# Fitting a nanobody to a nuclear transport factor 2 family protein

The target surface in question combines a helical stretch from Ser59 to Ala68, neighbouring strands that carry Leu51, Val53 and Phe54, and a more polar patch around His70, Arg72 and Arg111. It belongs to a nuclear transport factor 2 family protein from Gammaproteobacteria, and the sequence may represent just one domain.

Target sequence: MSLEQRIARLEALEAIRQLKHRYLNACDLKQTEDIADCFAEGEVLIDYGPLGVFRERDSFVALYRELACHARVIDLHHGANPEIELLSEDEAQGRWALWYFNLDGETGATRQLGGFYQDRYRRVGGQWKIVATCFAAHSEVTRS

Starting nanobody (VHH): EVQLVESGGGLVQAGGSLRLSCVASGINIKGRAMAWYRQPPGNERDWVATIAGKLIFYADSVKGRFTVSRDNAKNTLYLQMNSLEPEDTATYYCWDYQDRIWGQGTLVTVSS

Computed backbone of the complex, before any changes:
């Protein structure tokens, strides 16, 4: 493996980490156009359990806007411990732990969710995009 | 207190139709994000459909056969189920995303 190939692999891994962080930050900051831009156009898989299953990005983003884009919904998603595997120059997969915190701005109630994302990524036009993301919850605690 | 009460389940022959109702109290359902789920016997709870504002989404297995609607005056969410198949046999639940409240469920049995 050439030095150039080794550097390209490291750059891809970092780009994928930044992609996932950008997605989670956009969700927390309610930047719905930025959320959409993290996903590929066309067919994707978004499987979020109780939230539902979506096969294209705009349907998910529209629902996200209705559910989360209110001052009452105060979210923080911490994705951590990524295990990212490059499958080719243009395809990758990753597993991320999630710690999620929610504060209800009207009642003061809090909710924490722990779980894992299983993601797939594809490089399109020089940019990495999410083509599949599946979340499985492991724990949940609600405090009022 | 927030309550969701499902009704309208029963026994129906394959190819038949049923309409399920979910009457809400303690909340106003207008515009609210709500869903239908189902739990087949011996299986996990599966998502069926979500309604939020003007948006409605369906699981692939029910698209074209099931329709979600709501009657704001009656504070009631509906699931119209057409062309029922034996695989649709399940207990059906209404879900409220904001308060994370389930109803108690209504059993639908589809005979062949």
């Amino acid at each position: 493996m050439s030095l150039e190939q080794r550097i390209a692999r490291l750059e891809a891994l970092e780009a994928i980490r930044q992609l996932k962080h950008r997605y989670l930050n956009a969700c927390d900051l309610k930047q719905t156009e930025d959320i959409a831009d993290c996903f590929a156009e066309g067919e994707v898989l978004i499987d979020y359990g109780p939230l539902g299953v979506f096969r294209e990005r705009d349907s998910f983003v529209a629902l996200y806007r209705e559910l989360a884009c209110h001052a009452r919904v105060i979210d923080l998603h911490h994705g951590a411990n990524p295990e990212i595997e490059l499958l080719s120059e243009d395809e990758a997969q990753g597993r991320w732990a999630l710690w999620y915190f929610n504060l209800d701005g009207e009642t003061g109630a809090t909710r924490q969710l722990g779980g894992f994302y299983q993601d797939r990524y594809r490089r399109v036009g020089g940019q990495w995009k999410i083509v599949a993301t599946c979340f499985a919850a492991h724990s949940e605690v609600t405090r009022s | 207190e927030v309550q969701l009460v499902e009704s309208g389940g029963g026994l129906v022959q394959a190819g038949g139709s049923l309409r399920l109702s979910c009457v809400a109290s303690g909340i106003n359902i207008k515009g609210r994000a709500m869903a239908w789920y189902r739990q087949p016997p011996g299986n996990e709870r599966d998502w069926v459909a979500t309604i939020a504002g003007k948006l409605i989404f369906y699981a692939d297995s029910v698209k074209g056969r099931f329709t979600v609607s709501r009657d704001n005056a009656k504070n009631t969410l509906y699931l119209q189920m057409n062309s029922l198949e034996p695989e649709d046999t399940a207990t059906y639940y209404c879900w409220d995303y904001q308060d994370r409240i389930w109803g108690q469920g209504t059993l639908v049995t589809v005979s062949s």

Residues are numbered sequentially along each chain, without an antibody numbering scheme. Each step makes one or more swaps in the reference, meaning the best binder so far. All structures and binding effects here are computed estimates that only experiments could confirm.

## The binder's CDR loops

Step 1. What does R100L do in CDR3? The starting binder has no reliable placement on the target, so its Arg100 has no assignable partner.

Prediction: The variant is inferior by the score. It also lacks a reliable placement, so contacts cannot explain the cost of trading a positive charge for a hydrophobic group.

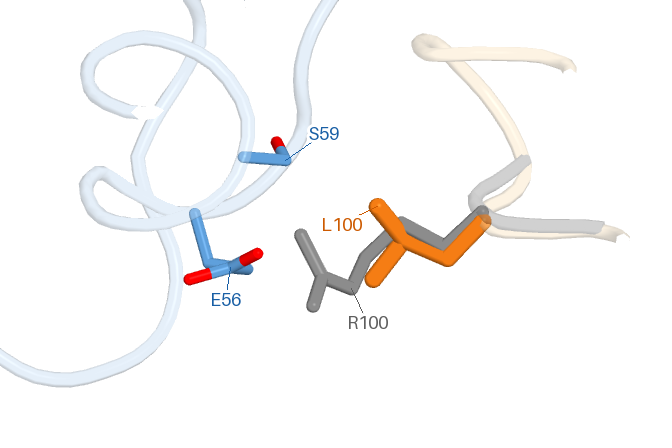
R100L near target Glu56 and Ser59, with the old binder laid onto the new pose, the old side chain gray, the new one orange and target residues blue. Each close-up shows one of several predicted models, with close polar atoms joined by dashes; the discussion ignores those that don't recur across predictions.

Step 2. How does G53L fare in CDR2, where the binder's Gly53 has no established contacts?

Prediction: This is a poorer predicted binder, still without a settled position. Leucine adds bulk and restricts the backbone, but whether either matters here is unclear.

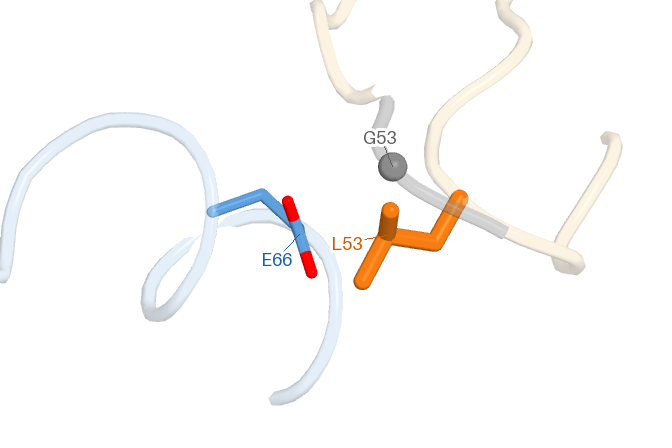
G53L with target Glu66.

Step 3. What comes of L55I+Y97F+R100V? These swaps move a branch in CDR2 and remove a hydroxyl and a charge in CDR3, all at positions with undefined partners.

Prediction: The combination is a predicted loss. No trustworthy complex emerges, and the three effects cannot be separated.

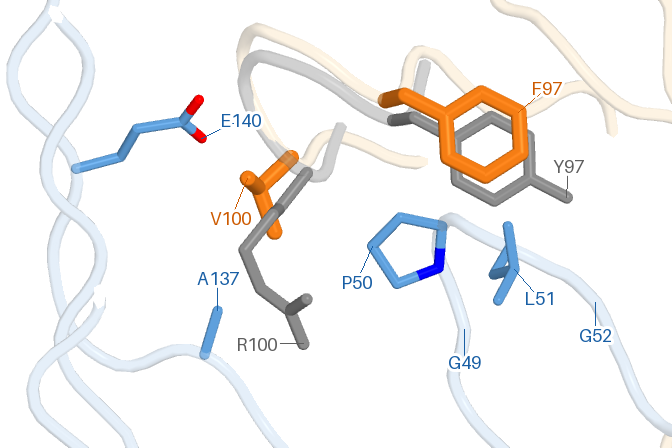
Y97F+R100V near target Gly49 to Gly52, Ala137 and Glu140, with the old binder laid onto the new pose.

Step 4. What about A33L+L55Y+R100Y, which puts a leucine in CDR1 and a tyrosine in each of the other loops? None of the old residues has a dependable contact.

Prediction: The set is predicted to be damaging. Docking remains uncertain, leaving no grounds to blame any one swap.

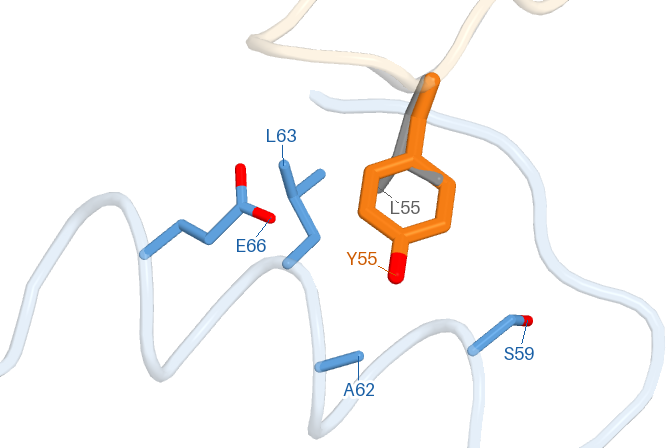
L55Y near target Ser59, Ala62, Leu63 and Glu66, with the old binder laid onto the new pose.

Step 5. Does D99E matter? It lengthens an acidic CDR3 side chain whose partners cannot yet be assigned.

Prediction: The swap is predicted to be tolerated, with essentially no change. The charge is conserved, and the binder's position stays unresolved.

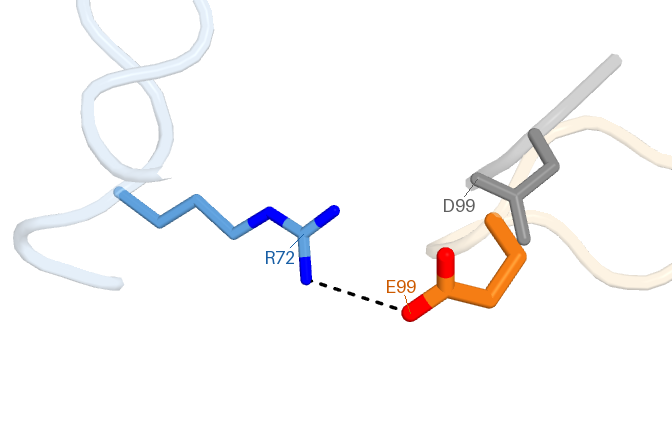
D99E with target Arg72.

Step 6. What follows from A33G, which removes a methyl group from CDR1? The binder's Ala33 has no defined contact.

Prediction: A33G is a predicted gain and becomes the reference. The binder now docks convincingly, with Gly33 just grazing target Leu67. So slight a contact is unlikely to be the cause. More plausibly, losing the methyl gives the target helix room or lets the loop adjust.

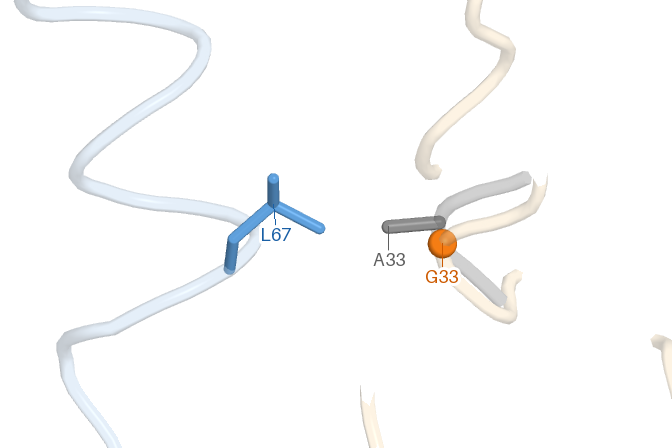
A33G with target Leu67.

## Around target Pro50 and Leu67

Step 7. What is the effect of Y97K? In the reference, the binder's Tyr97 hydrogen-bonds to the backbone of target Pro50 and rests against Leu67.

Prediction: The result is a large predicted loss, and the docking becomes unreliable. Lysine probably cannot replace a broad ring, and its charge would be poorly suited to these nonpolar neighbours.

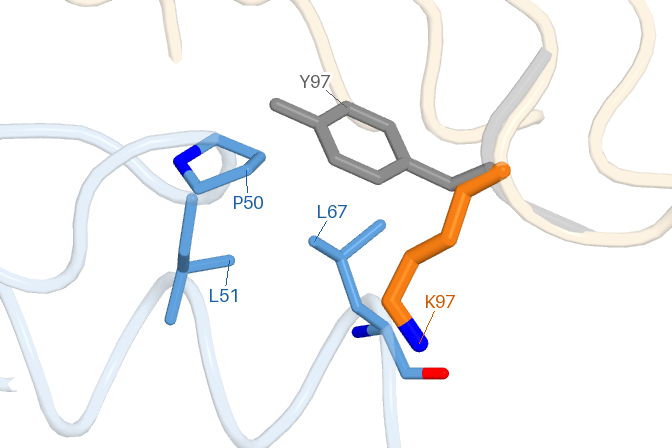
Y97K near target Pro50, Leu51 and Leu67, with the variant laid onto the earlier design's pose.

Step 8. How does Y97L compare, putting an uncharged, branched side chain in place of the same ring between target Pro50 and Leu67?

Prediction: It is far inferior by the score and has no convincing placement. Hydrophobic character alone seems insufficient, perhaps because leucine has neither tyrosine's reach nor its hydroxyl.

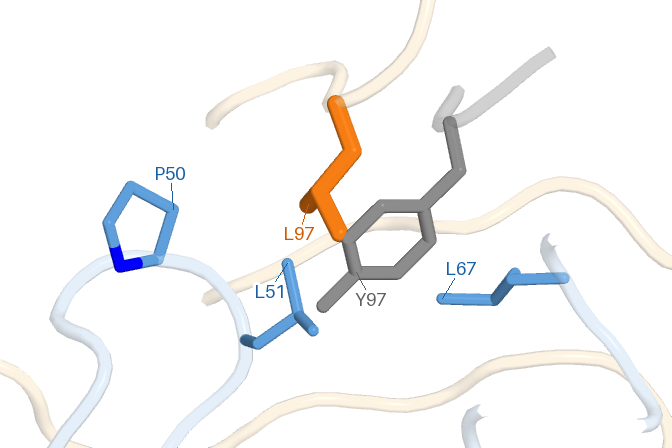
Y97L with target Pro50, Leu51 and Leu67.

Step 9. What happens with G33P+L55A+Y97M? The binder's Gly33 grazes target Leu67, its Leu55 lies against Ala62 and Glu66, and its Tyr97 meets Pro50 and Leu67.

Prediction: Together the swaps are predicted to be severely damaging, and no dependable complex remains. Proline stiffens the backbone, alanine offers less packing surface and methionine removes the ring, so any of them could contribute.

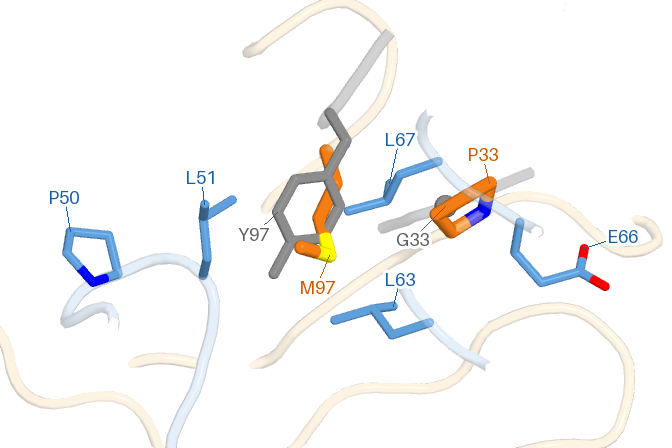
G33P+Y97M with target Pro50, Leu51, Leu63, Glu66 and Leu67.

Step 10. What does Y97M do alone, replacing the binder's contact with target Pro50 and Leu67 with a flexible side chain?

Prediction: This is a much poorer predicted binder, again without reliable docking. The swap is enough to cause a large loss by itself, which leaves the other two in step 9 unjudged. Lysine, leucine and methionine all point to a need for tyrosine's ring, its hydroxyl or both.

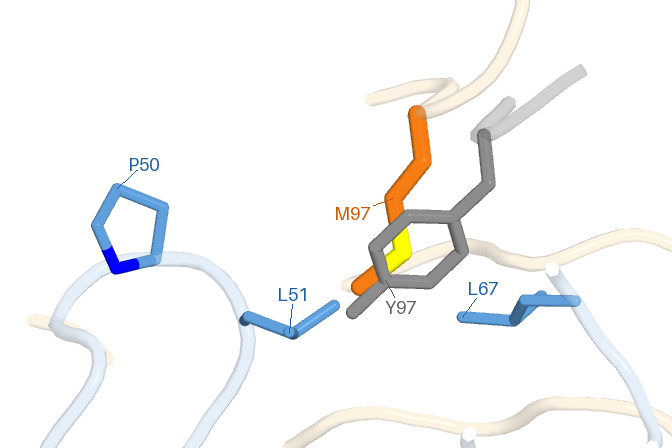
Y97M with target Pro50, Leu51 and Leu67.

## CDR2 and the target helix

Step 11. How does L55Y fare on its own? The binder's Leu55 sits against target Ala62 and Glu66.

Prediction: A large predicted loss follows, and the binder's position becomes uncertain. A long, rigid ring may fit poorly where leucine nestles against the helix.

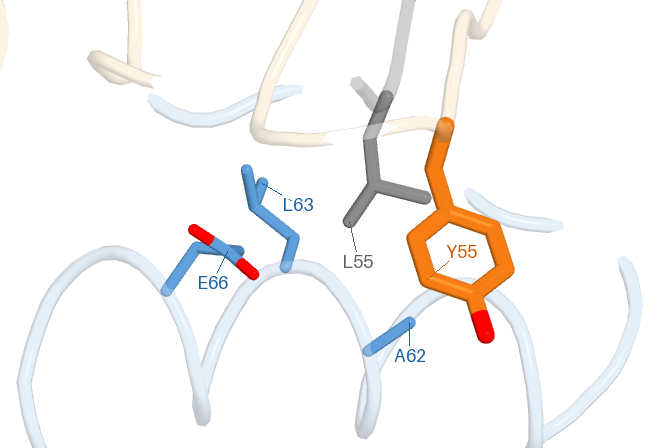
L55Y with target Ala62, Leu63 and Glu66.

Step 12. What does A52S change? The binder's Ala52 presses against target Glu66, and serine adds just a hydroxyl.

Prediction: By the score, the variant is far inferior, with no trustworthy placement. The spot may be too tight for an extra atom, or may bury the hydroxyl without a hydrogen-bonding partner.

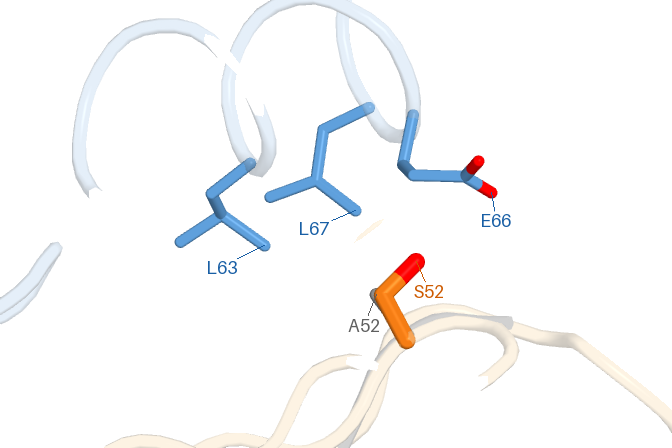
A52S with target Leu63, Glu66 and Leu67.

## Around target Arg72 and Glu66

Step 13. What does D99E do in the present reference? The binder's Asp99 forms a salt bridge with target Arg72 but also lies near the like-charged Asp104.

Prediction: The outcome is about level, and the reference keeps aspartate. Glu99 retains the salt bridge and is no longer close to Asp104, while the binder's Leu55 loses its packing on Glu66. These changes may offset each other.

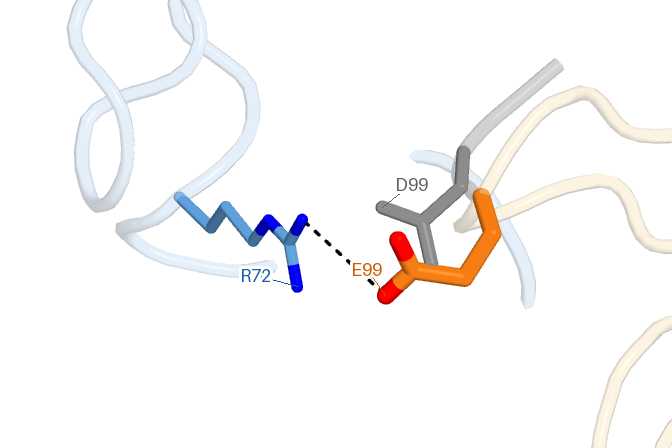
D99E with target Arg72.

Step 14. What comes of Q98M in CDR3, where the binder's Gln98 leans on target Arg72?

Prediction: The swap is predicted to be advantageous and is carried forward. Met98 keeps the Arg72 contact and adds target His70 and Val73. Its flexible, nonpolar side chain probably covers this patch better than a polar amide does.

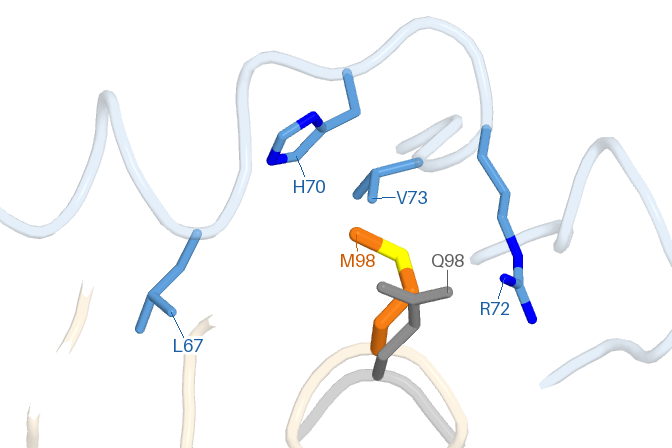
Q98M with target Leu67, His70, Arg72 and Val73.

Step 15. How does I29F+R32N+G53T fare? The binder's Ile29 has no persistent target contact, its Arg32 sits near the like-charged target Arg72, and its Gly53 only brushes Glu66.

Prediction: This is a better predicted binder and becomes the reference. Neither Phe29 nor Asn32 holds a steady contact, but the repulsive pairing with Arg72 is gone. Thr53 and the binder's Lys54 each gain a backbone hydrogen bond to Glu66.

Elsewhere, the binder's Tyr37 gains a hydrogen bond to the backbone of target Gly49, its Tyr97 reaches Leu51, and its Arg100 loses a salt bridge with Glu140. Less repulsion and a better seated CDR2 are plausible reasons for the gain, though no swap is isolated.

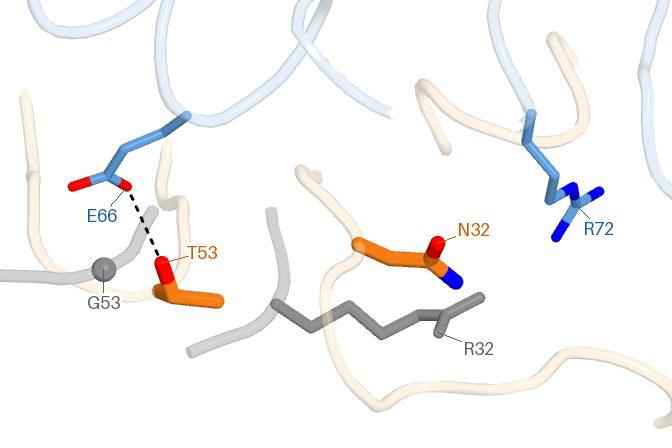
R32N+G53T with target Glu66 and Arg72.

## The whole interface

The best design overall carries I29F+R32N+A33G+G53T+Q98M. It is far superior to the start by the score, and its interface is modelled with confidence.

Final nanobody: EVQLVESGGGLVQAGGSLRLSCVASGINFKGNGMAWYRQPPGNERDWVATIATKLIFYADSVKGRFTVSRDNAKNTLYLQMNSLEPEDTATYYCWDYMDRIWGQGTLVTVSS

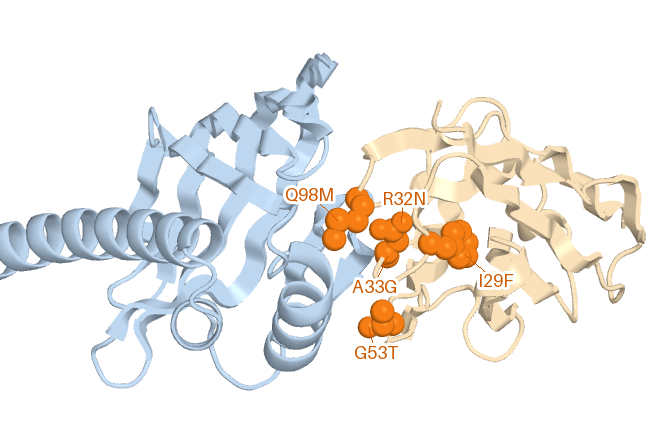
The final complex, with the target pale blue, the binder pale orange and side chains that differ from the start as orange spheres.

The predictions favor a close fit along the target helix, with glycine at binder position 33, alanine at 52 and leucine at 55. Backbone hydrogen bonds from positions 53 and 54 to Glu66 accompany this fit. In CDR3 they favor tyrosine at 97, which finally packs against target Leu51, Leu67 and Ala68, and methionine at 98 across His70, Arg72 and Val73. Either acidic residue at 99 can pair with Arg72.

Other contacts support the model, although their positions are never varied. The binder's Tyr37 and Trp95 meet target Pro50, and its Trp47 covers Gly52 and Val53. Its Thr50 hydrogen-bonds to the backbone of Leu51, its Phe57 packs on Phe54, Ser59 and Leu63, and its Asp60 pairs with target Arg55.

The predictions argue most strongly against lysine, leucine or methionine at binder position 97, tyrosine at 55 and serine at 52. More tentatively, they favor keeping positive charge at position 32 away from target Arg72.